A nanobody against a VRR-NUC domain-containing protein

We start with a nanobody that rests its three binding loops against the helices, strands and loops of a VRR-NUC domain-containing protein.

Here is the target: MAAEKNFENRVKAYLKSKGVWYIKYWGGARFTKSGIPDLLACVNGKFVAIELKAPNGKPSELQLYTIEQIKKAGGKAFVLYPKDFNKFKEWMEHEM

And here is the starting design: QVQLVESGGGLVQAGGSLRLSCAASGSLLSFDALGWYRQAPGKQRELVAVIELFEDPTYADSVEGRSTISSDNAKNTVYLQLSSLKPEDTAVYYCNARRYPAGKPGRIDDYWGQGTQVTVSS

This is the structural model for those sequences.
């Protein structure tokens, strides 16, 4: 819990520092969809969806299914762990 | 246009090891997946190993525990380390890079190298 939240804050701070438009998707409320990635961003006109996990976190089958549907629709979507944060920043610099 | 150039193939004794390299003409980070496939004479091309962006590698059962795929983004190079080689590993090995273009649903862009021969003798 605390580790995932800390990672989320680092990712949000990075996105803000680069002027990337994003929202945090708040699931679990009435009439919301399940399995939607935590952060939904627009990066250089591209839809990018990021499911954030603590180092030992495991995405649900529904989350993985949703990621695949986004990819099939032409978006970018993935699960992101703290160990890959530096690679993610490098990827973002390439995509922007 | 994306160019992939494999190297490191050759003749090796059974039980030996080999490291294949695939140099890309552009950034590896531009691809959604990087992989190695192989084709033995008279057989269909089969997956050996693949790395999808931000994911752990996936290996074919036939090479699980005997292979390691990795990448070096600074050198734009993908590697396949093969060990405990067997005669049935004899094949042409192909480097593959795959892109799912943003905004183009269902489109898959595949890029292939020309292949490098691996021959494992008894």
């Amino acid at each position: 819990m605390a580790a995932e939240k800390n990672f989320e804050n680092r990712v949000k701070a990075y996105l803000k520092s680069k002027g990337v438009w994003y929202i945090k998707y708040w699931g679990g409320a009435r009439f919301t969809k399940s399995g939607i990635p935590d952060l939904l961003a627009c990066v250089n006109g591209k839809f990018v969806a990021i499911e954030l996990k603590a180092p030992n976190g495991k995405p649900s089958e529904l989350q993985l299914y949703t990621i695949e549907q986004i990819k099939k629709a032409g978006g970018k979507a993935f699960v992101l762990y703290p160990k890959d944060f530096n690679k993610f920043k490098e990827w973002m610099e390439h995509e922007m | 246009q994306v160019q992939l150039v494999e190297s490191g193939g050759g003749l090796v004794q059974a039980g030996g090891s080999l490291r294949l390299s695939c140099a890309a003409s552009g950034s590896l980070l531009s691809f959604d997946a990087l992989g190695w496939y192989r084709q033995a004479p008279g057989k269909q091309r089969e997956l050996v190993a693949v790395i999808e962006l931000f994911e752990d590698p996936t290996y074919a059962d036939s090479v699980e525990g005997r292979s390691t795929i990795s990448s070096d983004n600074a050198k734009n190079t993908v590697y396949l380390q093969l060990s405990s080689l067997k005669p049935e590993d004899t094949a042409v090995y192909y480097c593959n890079a795959r892109r799912y273009p943003a905004g183009k649903p269902g489109r898959i862009d595949d890029y292939w190298g020309q292949g490098t021969q691996v021959t494992v003798s008894s």

Every structure and every shift in binding described here is predicted, not measured. Numbering runs sequentially along each chain and follows no antibody scheme.

In the binder's CDR1, L29 leans on target E90, and D32 forms a salt bridge with target K76. In CDR2, L53 meets target W91, while F54 nestles among target F78, L80, K87, F88 and W91. Binder E52 and E55 pair with target K71, and binder D56 with target K83. In CDR3, the binder's Y100, G103 and G106 make backbone hydrogen bonds with target K76, G74 and K72, respectively.

In this binder, our first change, S30→D, does not alter predicted binding. The CDR1 serine only grazes target H94, and aspartate turns that into a hydrogen bond. Meanwhile, binder E52 loses its salt bridge to target K71, so gain and loss may cancel. We keep the starting design as the incumbent, our best so far.

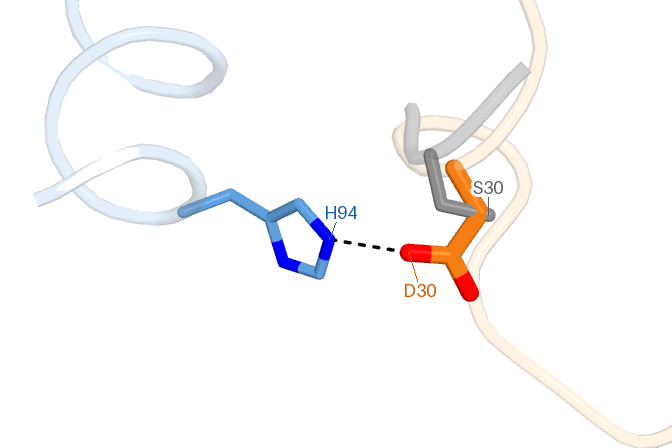
S30→D beside target H94, with the old side chain in gray, the new one in orange and the target in blue. Each close-up shows one of several predicted models, with close polar atoms joined by dashes; the text goes by what most predictions agree on, which may be fewer bonds.

We evaluate D32→N, also in CDR1, and the computed call is unfavorable. Asparagine has aspartate's shape but lacks the charge that pairs with target K76, which probably explains the loss. The new residue cannot be placed reliably.

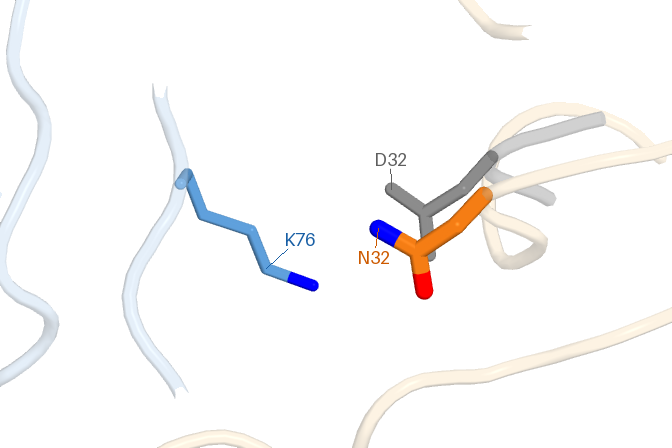
D32→N with target K76.

With S27→E applied, binding is predicted to hold steady. Where the CDR1 serine brushes target H94, the longer glutamate lies against it and forms a hydrogen bond. Extra contact need not mean extra affinity, and the serine stays.

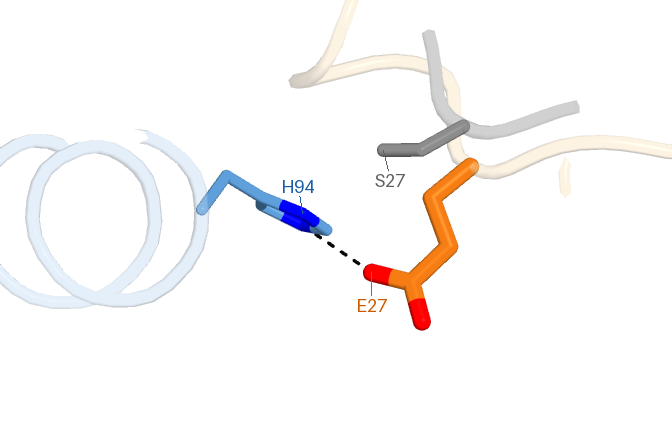
S27→E with target H94.

Basically, L53→E pushes predicted binding downward. This CDR2 leucine rests on target W91, a natural pairing of nonpolar surfaces. The glutamate's position is uncertain, but a charged group that prefers water is plausibly a poor partner for that ring.

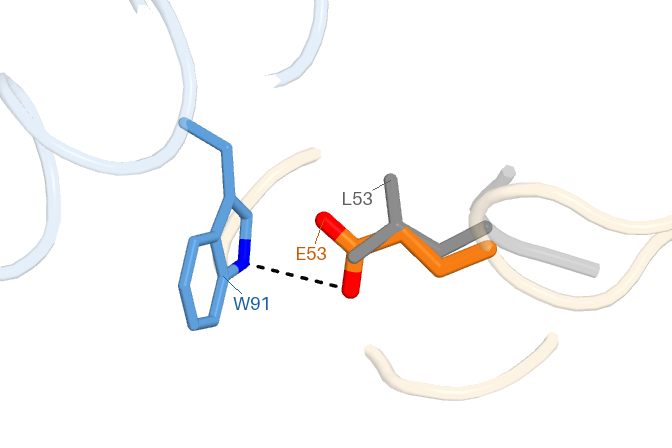
L53→E with target W91.

L29→F is worth a look, because it leaves modelled binding about where it was. Leucine contacts target E90, and phenylalanine also reaches K87, W91 and H94 along the same helix. The site seems to accept a larger hydrophobic group without rewarding it, so we keep leucine.

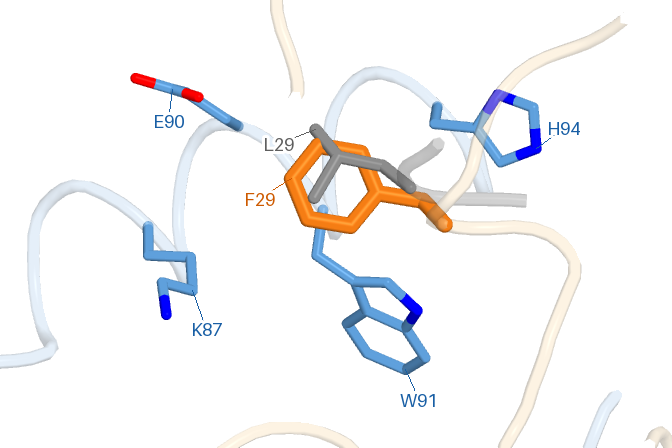
L29→F with target K87, E90, W91 and H94.

The A102→T variant is computed to bind much like the incumbent. Alanine and threonine both sit against target K46, so the added hydroxyl and methyl find no new partner for this part of CDR3. Alanine stays.

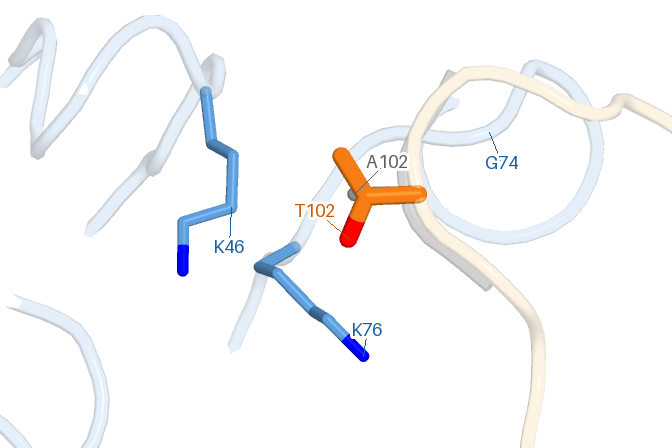
A102→T with target K46, G74 and K76.

In this binder, Y100→H boosts predicted binding. The CDR3 residue keeps its backbone hydrogen bond to target K76 and now also settles against target K71. Elsewhere, binder S27 closes onto target H94, while binder E52 and E55 lose their salt bridges to K71. Perhaps the smaller ring fits well enough to outweigh those losses. This becomes the incumbent.

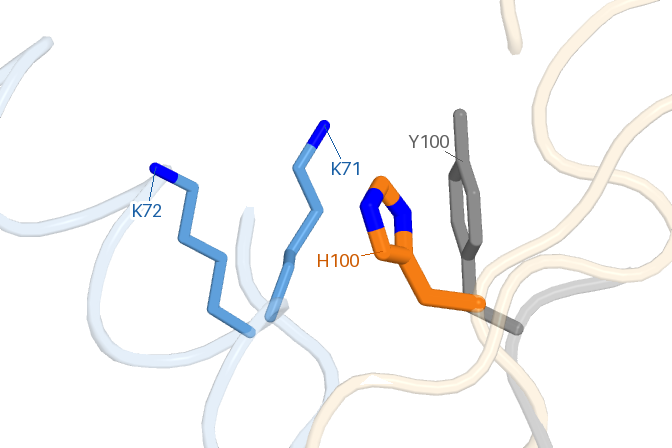
Y100→H with target K71 and K72.

We evaluate its neighbor with P101→F, and the prediction is unfavorable. Proline only skims target G74, and we have no dependable placement for phenylalanine. The contacts explain little here, though proline's rigid backbone may help shape CDR3.

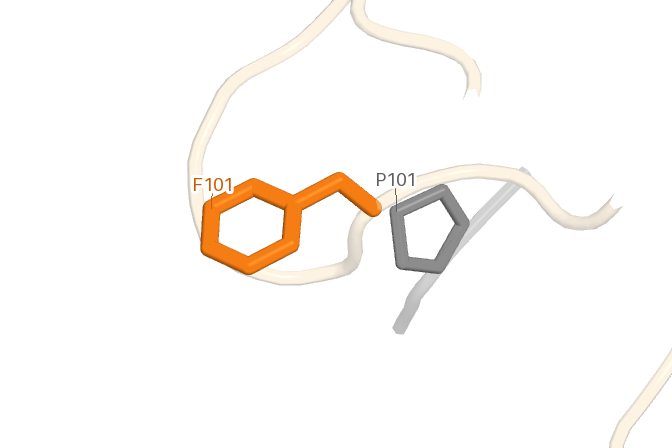
P101→F, with no target residue near enough to draw.

With T58→K applied in CDR2, binding is expected to be enhanced. Neither threonine nor lysine makes lasting contact with the target, so the contacts do not account for the gain. We carry K58 forward alongside H100.

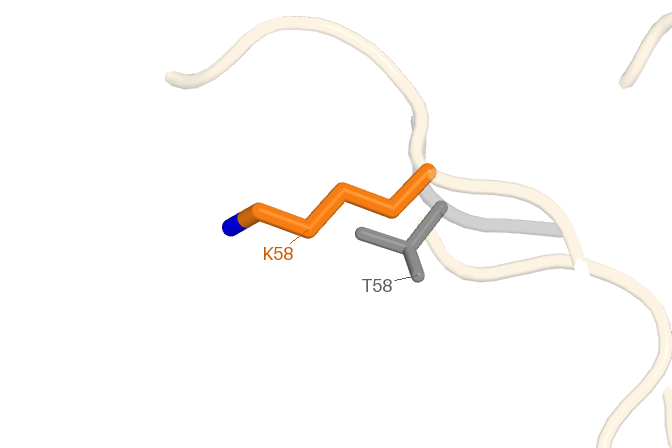
T58→K, with no target residue within drawing range.

Basically, L29→G pushes computed binding sharply downward. In the incumbent, this leucine lies against target E90 and H94. Glycine removes the side chain and makes the backbone more flexible, either of which could hurt, although where it ends up is unclear.

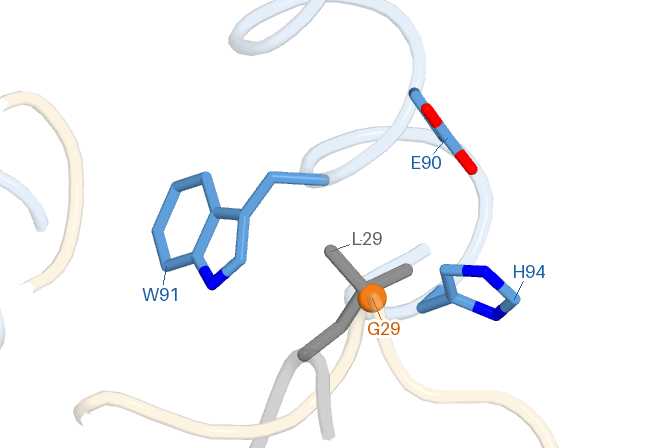
L29→G with target E90, W91 and H94.

G103→L is worth a look, because it impairs predicted binding. The backbone hydrogen bond from CDR3 to target G74 survives, and binder D32 even recovers its salt bridge to target K76, which has lapsed in the incumbent. The contacts therefore leave the loss unexplained. The loop may need a bend that glycine adopts more easily.

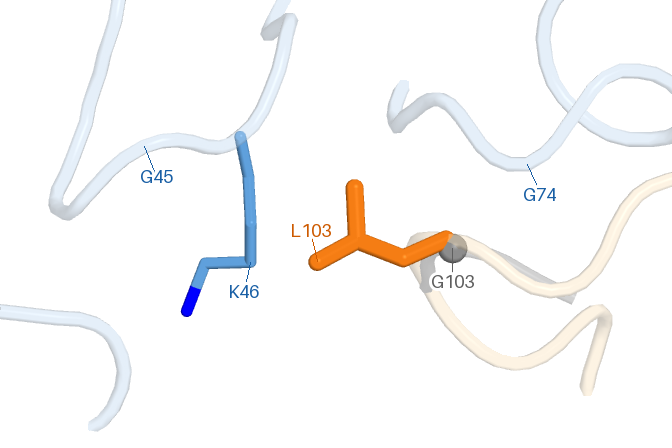
G103→L with target G45, K46 and G74.

The F54→L variant is modelled as a weaker binder than the incumbent. Leucine still touches target F78, K87 and F88 but gives up L80 and W91, suggesting that it underfills this largely hydrophobic site. Binder H100 also leaves target K71, and binder D56 comes near the like charge of target D84. The bridge from binder D32 to target K76 returns, evidently without compensating.

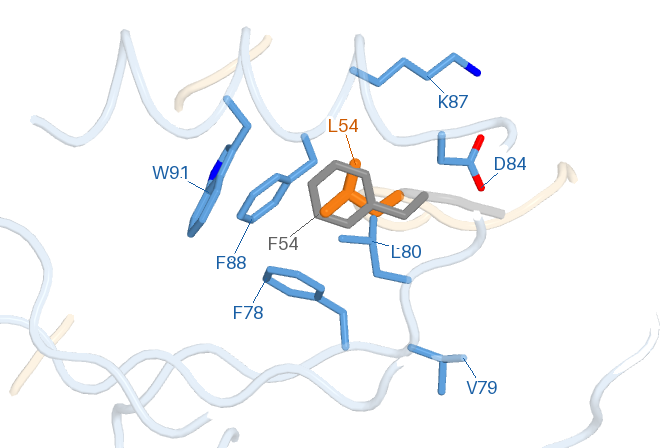
F54→L with target F78, L80, K87, F88, W91 and their neighbors.

In this binder, L29→D greatly reduces predicted binding. We give up the leucine that rests on target E90 and H94, and the aspartate's position is unresolved. Losing hydrophobic bulk is a likely cause, and repulsion from E90 could add to it.

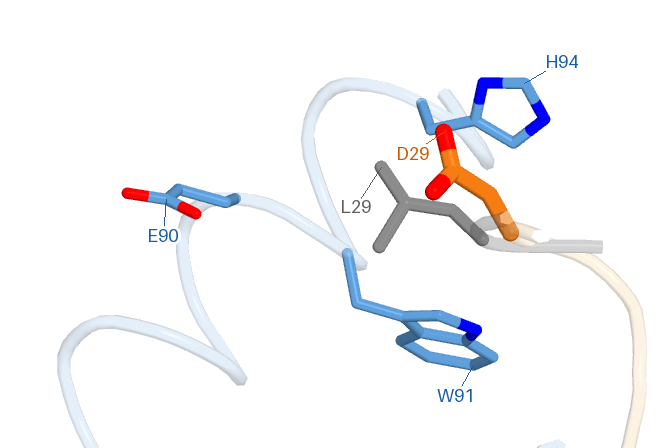
L29→D with target E90, W91 and H94.

We evaluate F54→I, and the computed call is strongly unfavorable. Phenylalanine spans the site around target F78, F88 and W91, whereas isoleucine cannot be located with any certainty. Taken with the leucine trial, this suggests that hydrophobicity alone is insufficient and that the ring's size and flatness matter.

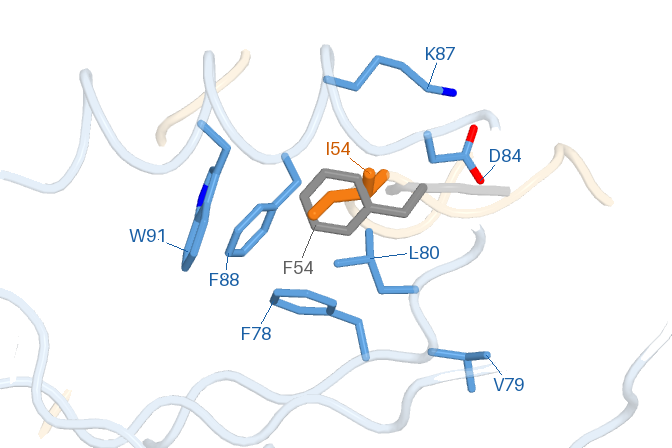
F54→I with target F78, L80, K87, F88, W91 and their neighbors.

With D32→S applied, binding is expected to fall steeply. The incumbent's aspartate only grazes target K71 and K76. Serine holds no consistent contact, and binder H100 loses its hold on K71. Since asparagine also fares poorly, a negative charge near these lysines probably matters even without a steady salt bridge.

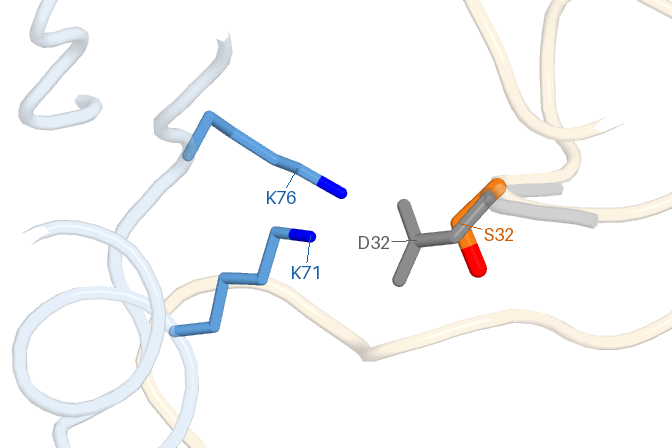
D32→S with target K71 and K76.

Basically, L29→R drives predicted binding far downward. Arginine keeps the contact with target H94 but loses E90, despite their opposite charges. Apparently a long, charged side chain cannot stand in for leucine's nonpolar bulk.

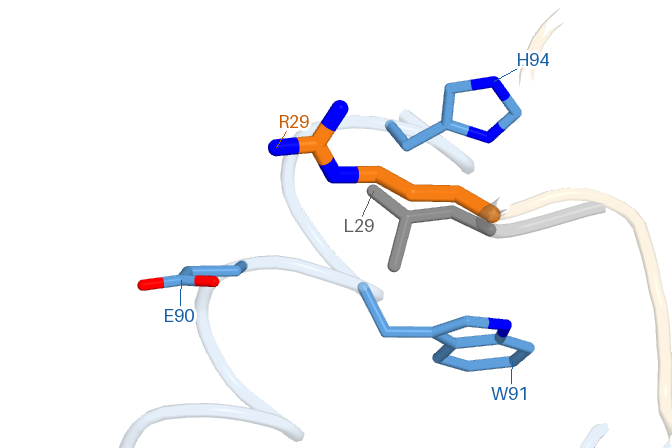
L29→R with target E90, W91 and H94.

L29→S is worth a look, because it severely impairs modelled binding. Serine is small and polar, with no well-defined position to replace leucine's against target E90 and H94. Of the replacements tried here, only phenylalanine holds level, which points to a need for a sizeable hydrophobic side chain.

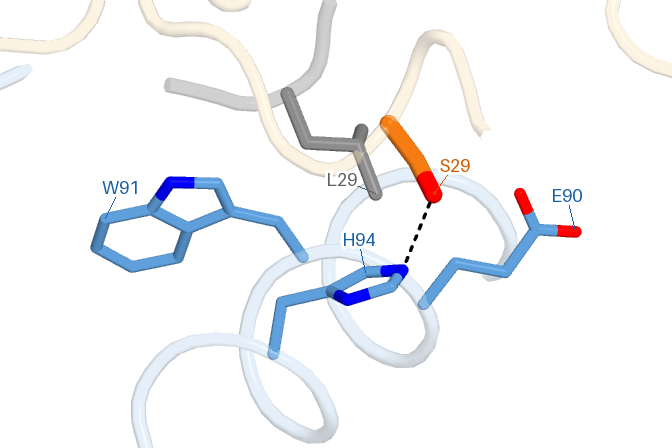
L29→S with target E90, W91 and H94.

The E55→G variant is predicted to be a stronger binder than the incumbent. This CDR2 glutamate has already lost its bridge to target K71 and has no stable partner. Glycine makes a backbone hydrogen bond to target D84, and binder L53 gains one to target K87. Added flexibility may let the loop settle closer, and removing a negative charge near D84 may help too. We keep the change.

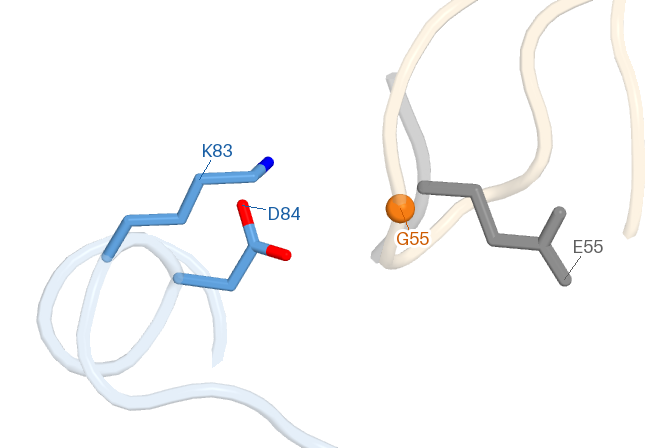
E55→G with target K83 and D84.

The best design overall is therefore E55→G + T58→K + Y100→H. It is predicted to bind far better than the start, with moderate confidence in the modelled interface.

Here is its sequence: QVQLVESGGGLVQAGGSLRLSCAASGSLLSFDALGWYRQAPGKQRELVAVIELFGDPKYADSVEGRSTISSDNAKNTVYLQLSSLKPEDTAVYYCNARRHPAGKPGRIDDYWGQGTQVTVSS

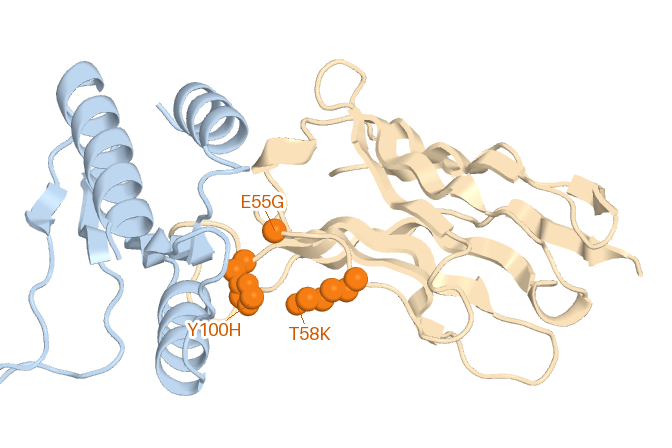
The whole final complex, with the target in pale blue, the binder in pale orange and the changed side chains as orange spheres.

So what does this target want from a binder? The predictions favor a hydrophobic core of contacts: binder F54 as an aromatic anchor among target F78, L80, F88 and W91, binder L53 against W91, and leucine or phenylalanine at binder position 29, along the helix bearing target E90 and H94. They also favor aspartate at binder position 32, which bridges to target K76 in the final model.

Around that core, they favor glycine at binder positions 55 and 103, where the backbone does the bonding, along with proline at 101 and, for reasons the contacts do not reveal, lysine at 58. Histidine suits binder position 100, where it ends up against target K71 and K72 and hydrogen bonded to target E68.

The predictions argue against small or charged residues at binder position 29, a neutral residue at 32, glutamate at 53, smaller aliphatic side chains at 54, and added bulk at 101 or 103. Extra hydrogen bonds to target H94 bring no predicted gain.